# Minibinder design against a Haladaptatus DUF7344 protein

The target was a DUF7344 domain-containing protein from Haladaptatus, possibly a single domain of it.

Target sequence: MTVYLNIVVCYDAMMDTERDVRTIGETLPLDEQFDIVAHRRRRCILRCIETHGSPIALADLADEVAVREYESRLSDVPVEEVKRIYLSLYHKHVPKLADASVVEYDQKRHTVSLAERVGRVRVLLRLVEQRR

Starting binder sequence: MSEEEKRQAQFKKRMGTYKEYVEKKVEKAKASGDEEELAKAEELRKQFDEKLAEAGDSPESREKVTMAILQLLDEYDNN

All structures and binding effects described here were computed, and none were measured.

## Round 1: glutamine 10 to arginine

With glutamine 10 changed to arginine, predicted affinity was higher than that of the starting design. In binder helix 1, Gln10 had only grazed the target's Asp60. The longer, positive arginine rested against it and formed a salt bridge, which probably explained the gain. This variant became the current lead.

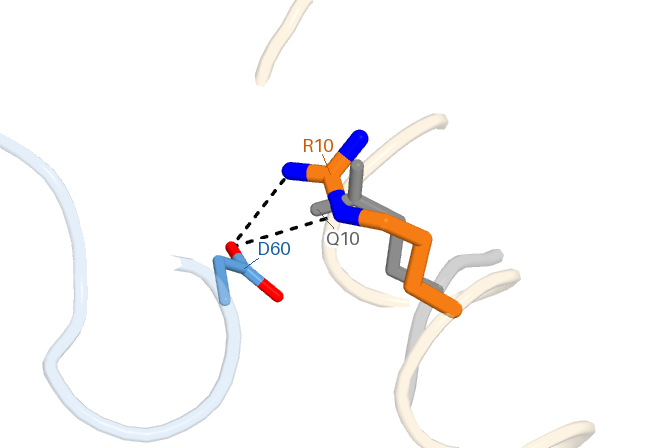
Glutamine 10 to arginine beside target Asp60, with the old side chain gray, the new one orange and target residues blue. These views use one predicted model apiece and draw its polar contacts as dashes; a bond that most other predictions lack is treated as absent in the text.

## Round 2: tyrosine 21 to phenylalanine

Tyrosine 21 to phenylalanine was predicted to destabilize the complex greatly relative to the current lead. Tyr21, in helix 1, had touched target Val79 and Glu80 and hydrogen-bonded to the latter. Phenylalanine lacks the hydroxyl, a possible reason why the variant could not be placed reliably.

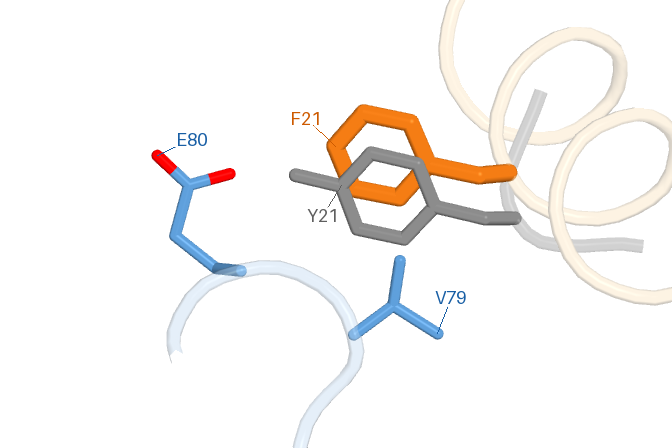
Tyrosine 21 to phenylalanine, with target Val79 and Glu80.

## Round 3: glutamate 63 to aspartate

For glutamate 63 to aspartate, predicted binding deteriorated sharply. Glu63, in binder helix 3, had lain against target Ala57 and His110. Aspartate kept the charge on a shorter side chain but gave no dependable binding arrangement, suggesting that charge alone was not enough.

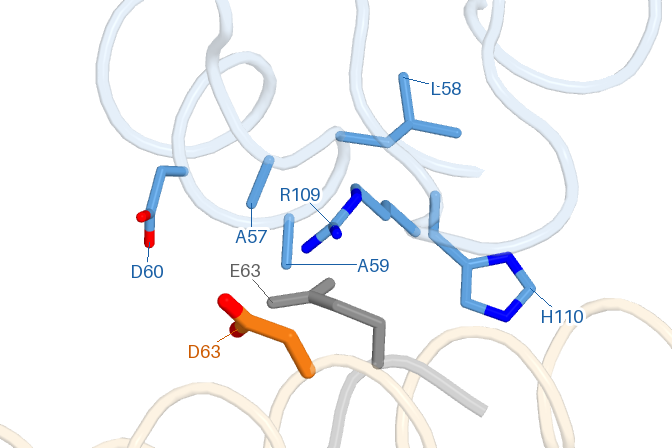
Glutamate 63 to aspartate, with target residues including Ala57 and His110.

## Round 4: aspartate 74 to tryptophan

The computed affinity of the aspartate 74 to tryptophan variant came out far behind the current lead. Asp74, in helix 3, had contacted target Lys83 and Leu87, forming a salt bridge with the lysine. A bulky, neutral ring cannot supply that pairing, which may be why no convincing complex emerged.

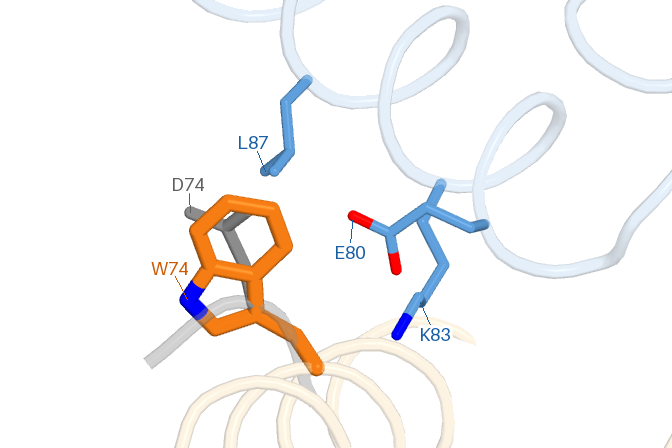
Aspartate 74 to tryptophan, with target Glu80, Lys83 and Leu87.

## Round 5: arginine 10 to tyrosine

Arginine 10 to tyrosine was modelled as strongly unfavorable for binding. The edit removed the charge that had paired with target Asp60, and the binder's placement became uncertain.

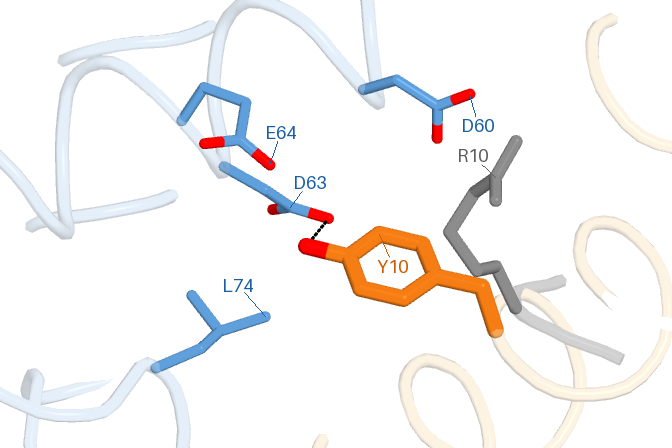
Arginine 10 to tyrosine, with target Asp60, Asp63, Glu64 and Leu74.

## Round 6: glutamate 63 to alanine

In silico, the affinity of the glutamate 63 to alanine variant declined relative to the current lead. Alanine still touched target His110 but lost Ala57, suggesting that glutamate's reach mattered. The contacts did not explain why alanine fared less badly than aspartate.

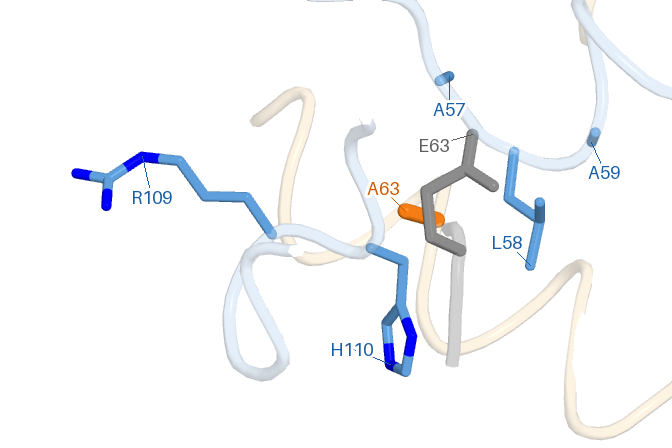
Glutamate 63 to alanine, with target residues including Ala57 and His110.

## Round 7: arginine 10 to histidine

With arginine 10 changed to histidine, predicted affinity was much lower than the current lead's, and no reliable complex was found. Shorter and mostly neutral, histidine was probably a poor partner for target Asp60. Charge could not be the whole story, since neutral glutamine had supported an interface in the starting design.

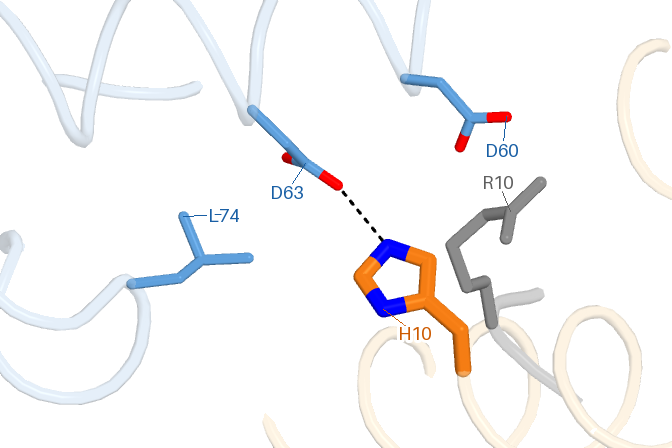
Arginine 10 to histidine, with target Asp60, Asp63 and Leu74.

## Round 8: glutamate 60 to tryptophan

Glutamate 60 to tryptophan was predicted to destabilize the complex severely. The binder's Glu60, in helix 3, had lain against target Lys108 and Arg109 and formed a salt bridge with the arginine. Tryptophan kept only the Lys108 contact. Binder Asp77 also came close to the like-charged target Glu80, possibly adding repulsion.

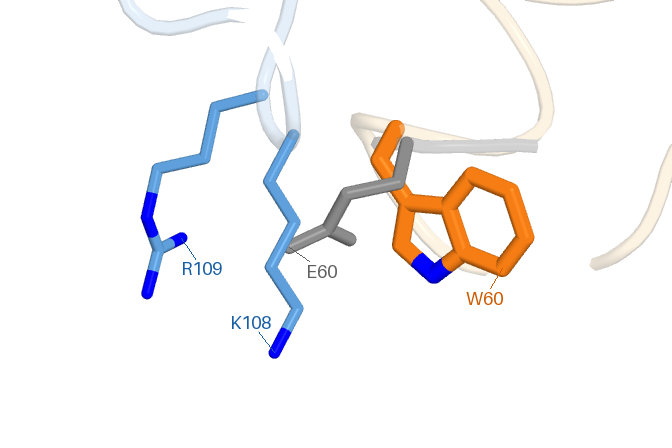
Glutamate 60 to tryptophan, with target Lys108 and Arg109.

## Round 9: tyrosine 21 to glycine and glutamate 63 to lysine

For tyrosine 21 to glycine together with glutamate 63 to lysine, predicted binding deteriorated heavily, and the binder could not be positioned with confidence. Glycine removed the side chain that had met target Val79 and Glu80, while lysine reversed the charge beside target His110. Either edit, or both, could have been responsible.

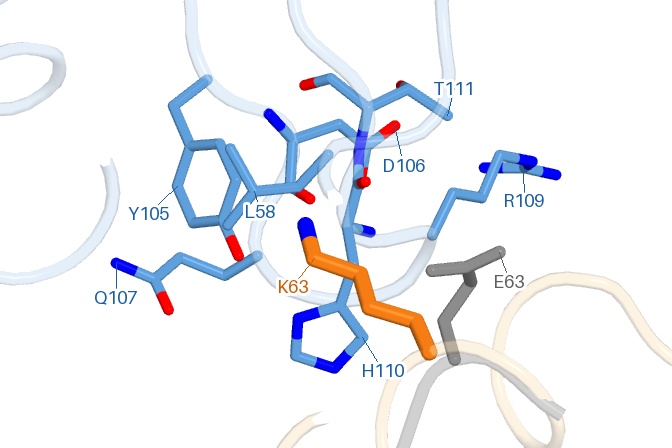
Glutamate 63 to lysine, overlaid on the earlier design's pose, with target residues including Arg109 and His110.

## Round 10: arginine 14 to leucine

The computed affinity of the arginine 14 to leucine variant fell far behind the current lead. Arg14, in helix 1, had touched target Ala59 and formed salt bridges with target Asp60 and Asp63. Leucine offers this acidic patch no counter-charge, which likely explained the lack of a credible complex.

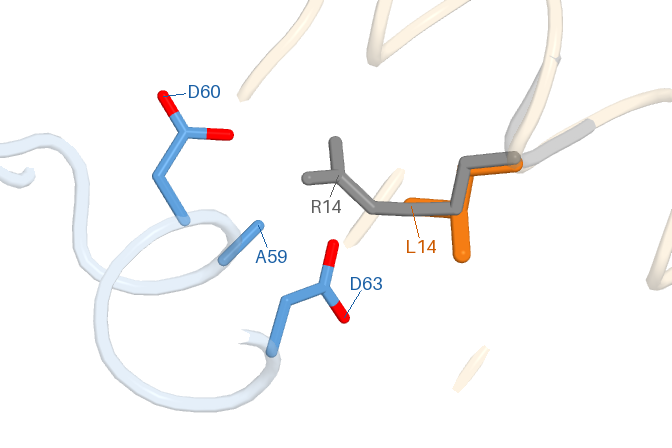
Arginine 14 to leucine, overlaid on the earlier design's pose, with target Ala59, Asp60 and Asp63.

## Round 11: leucine 70 to tyrosine

Leucine 70 to tyrosine was modelled as favorable for binding. Leu70, in helix 3, had rested on target Lys83 and Tyr86. Tyrosine kept those contacts and also reached Val82, so its larger ring probably covered this surface more fully. The variant became the current lead, carrying Arg10 and Tyr70.

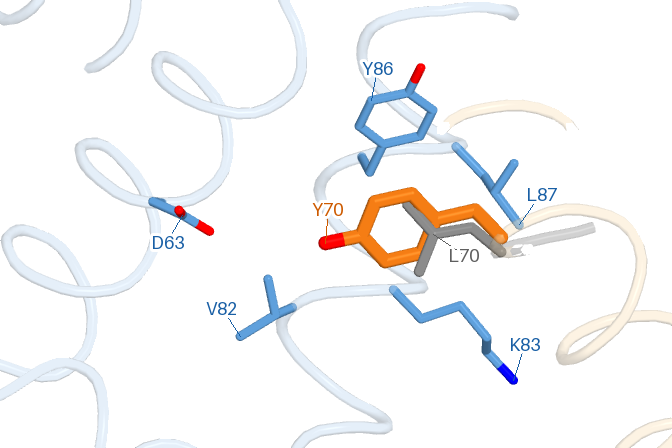
Leucine 70 to tyrosine, with target residues including Val82, Lys83 and Tyr86.

## Round 12: glutamate 60 to tyrosine

In silico, the affinity of the glutamate 60 to tyrosine variant dropped below the current lead's. Tyrosine leaned on target Lys108 and gave up the salt bridge to Arg109. As with tryptophan, a ring seemed a poor substitute for an acid beside this basic loop.

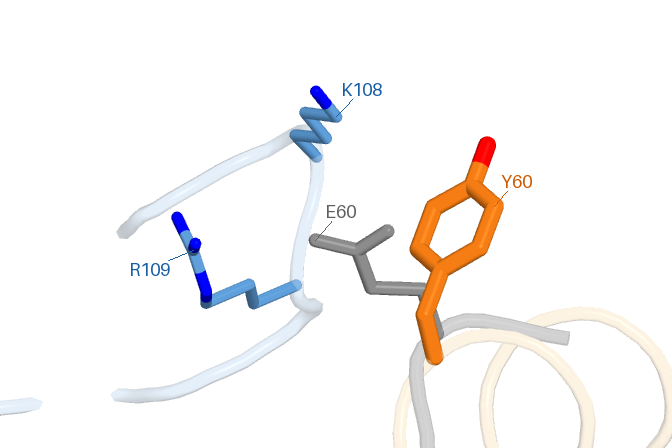
Glutamate 60 to tyrosine, with target Lys108 and Arg109.

## Round 13: methionine 67 to phenylalanine

With methionine 67 changed to phenylalanine, predicted affinity was about the same as the current lead's. Both side chains, in helix 3, touched target Tyr86, Tyr90 and His110, although binder Tyr70 lost its contact with target Val82 in the variant. Met67 was kept.

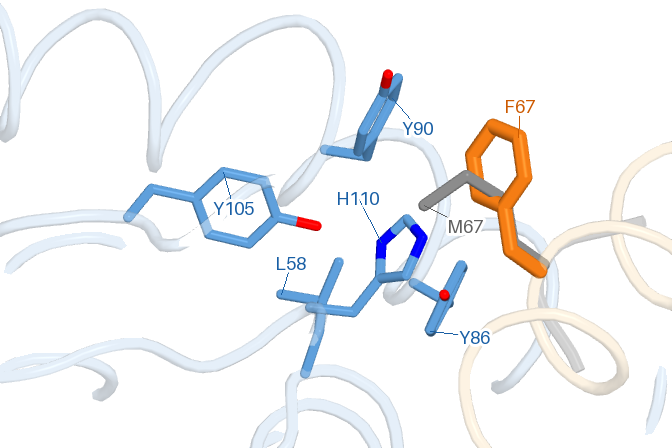
Methionine 67 to phenylalanine, with target residues including Tyr86, Tyr90 and His110.

## Round 14: methionine 67 to valine and aspartate 74 to leucine

Methionine 67 to valine combined with aspartate 74 to leucine was predicted to destabilize the complex greatly, leaving no trustworthy arrangement. Valine may have been too short to reach the target's aromatic residues, and leucine could not form the salt bridge to target Lys83. Their effects could not be separated.

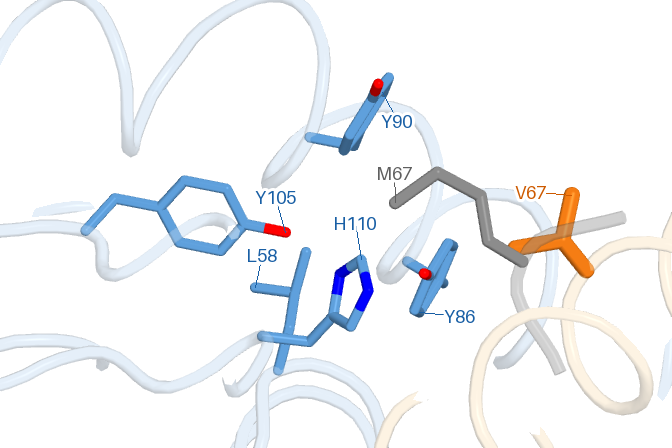
Methionine 67 to valine, with target residues including Tyr86, Tyr90 and His110.

## Round 15: tyrosine 18 to phenylalanine and proline 59 to phenylalanine

For tyrosine 18 to phenylalanine together with proline 59 to phenylalanine, predicted binding improved. Position 18, in helix 1, touched target Val79 before and after. Pro59, in helix 3, had made no consistent target contact, whereas Phe59 lay against target Ala57, Arg109 and Thr111. That added surface was a plausible cause, but neither edit was tested alone. Both were carried into the current lead.

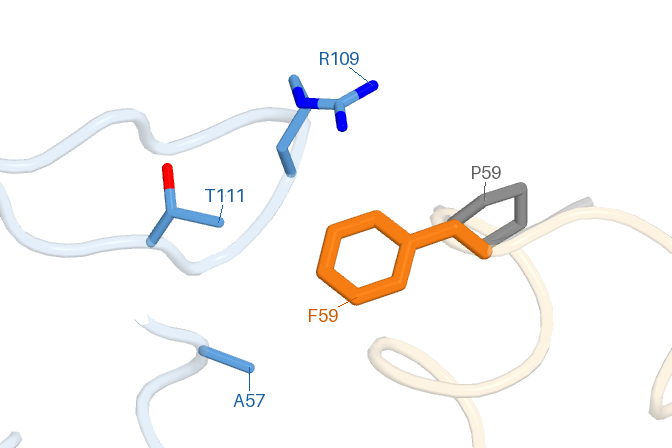
Proline 59 to phenylalanine, with target Ala57, Arg109 and Thr111.

## Round 16: aspartate 77 to asparagine

The computed affinity of the aspartate 77 to asparagine variant came out roughly even with the current lead. At this helix 3 position, the salt bridge to target Lys83 became a hydrogen bond, and asparagine also touched target Glu80. Binder Lys25 gained a salt bridge to Glu80, perhaps compensating. Asp77 stayed.

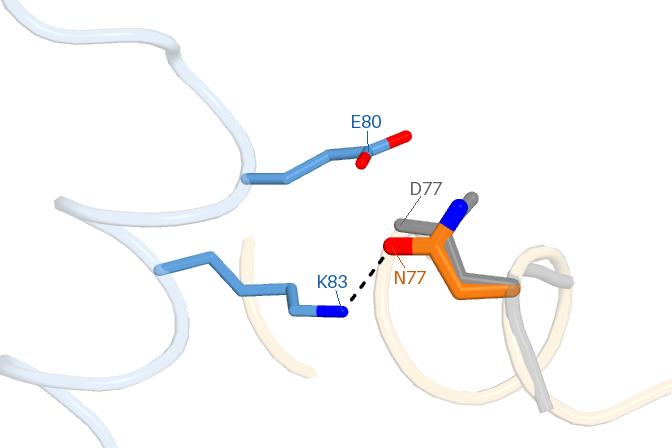
Aspartate 77 to asparagine, with target Glu80 and Lys83.

## Round 17: phenylalanine 18 to glutamate

Phenylalanine 18 to glutamate had essentially no modelled effect on binding. Glutamate only brushed target Val79, and binder Tyr70 lost target Val82, but binder Thr17 moved into contact with Val79. A ring at position 18 therefore seemed dispensable, although Phe18 was retained.

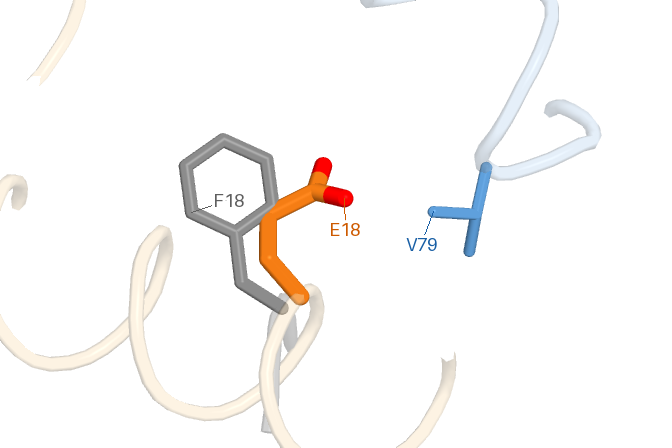
Phenylalanine 18 to glutamate, with target Val79.

## Round 18: methionine 67 to arginine

In silico, the affinity of the methionine 67 to arginine variant was on par with the current lead. Arginine lay along target Tyr86 and Tyr90, as methionine had, and hydrogen-bonded to Tyr90 and His110. The cost of drawing a charge away from water may have offset those bonds. The edit was not kept.

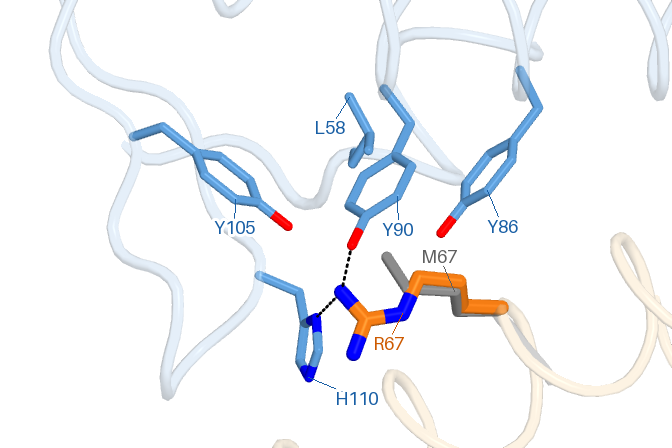
Methionine 67 to arginine, with target residues including Tyr86, Tyr90 and His110.

## Round 19: glutamine 71 to phenylalanine and aspartate 77 to leucine

With glutamine 71 changed to phenylalanine and aspartate 77 to leucine, predicted affinity was about the same as the current lead's. In helix 3, Gln71 had only skimmed target Leu87, while Phe71 met Leu87, Tyr90 and His91. Leu77 lost the salt bridge to target Lys83 and touched Glu80, which again paired with binder Lys25. Gains and losses may have cancelled, and neither edit was kept.

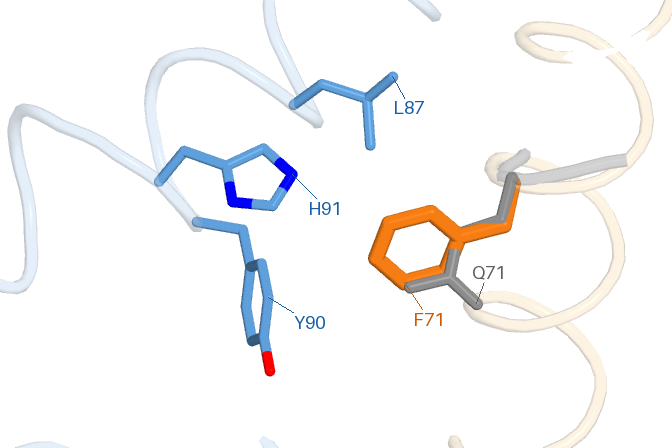
Glutamine 71 to phenylalanine, with target Leu87, Tyr90 and His91.

## The best design and what the predictions favored

The best design came from round 15 and carried Arg10, Phe18, Phe59 and Tyr70. It had a confidently modelled interface and was predicted to bind far better than the starting design.

Final binder sequence: MSEEEKRQARFKKRMGTFKEYVEKKVEKAKASGDEEELAKAEELRKQFDEKLAEAGDSFESREKVTMAIYQLLDEYDNN

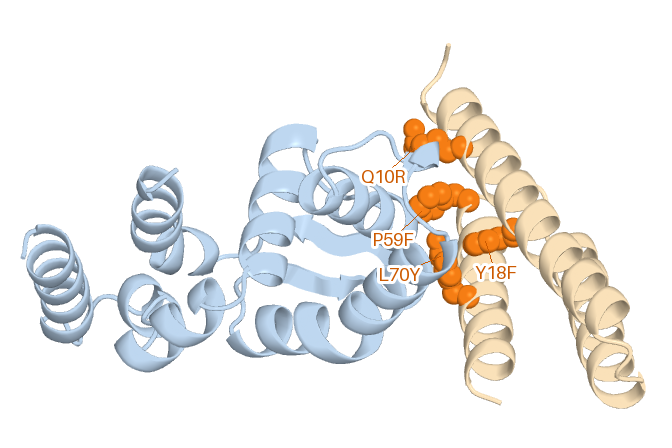
The final complex, with the target pale blue, the binder pale orange and side chains that differ from the start as orange spheres.

The predictions favored complementary charges: binder Arg10 and Arg14 at the target's acidic Asp60 and Asp63 patch, binder Glu60 against target Arg109, and binder Asp74 against target Lys83. They also favored keeping binder Tyr21 beside target Val79 and Glu80, and binder Glu63 beside target His110.

Aromatic rings suited binder position 70, over target Val82, Lys83 and Tyr86, and probably position 59, though that edit was never isolated. Position 67 accepted long or large side chains against target Tyr86 and Tyr90, while positions 18 and 77 tolerated varied chemistry.

The predictions argued against replacing the charged side chains at binder positions 10, 14, 60 and 74 with rings or hydrophobic groups, shortening Glu63, or removing the hydroxyl of Tyr21.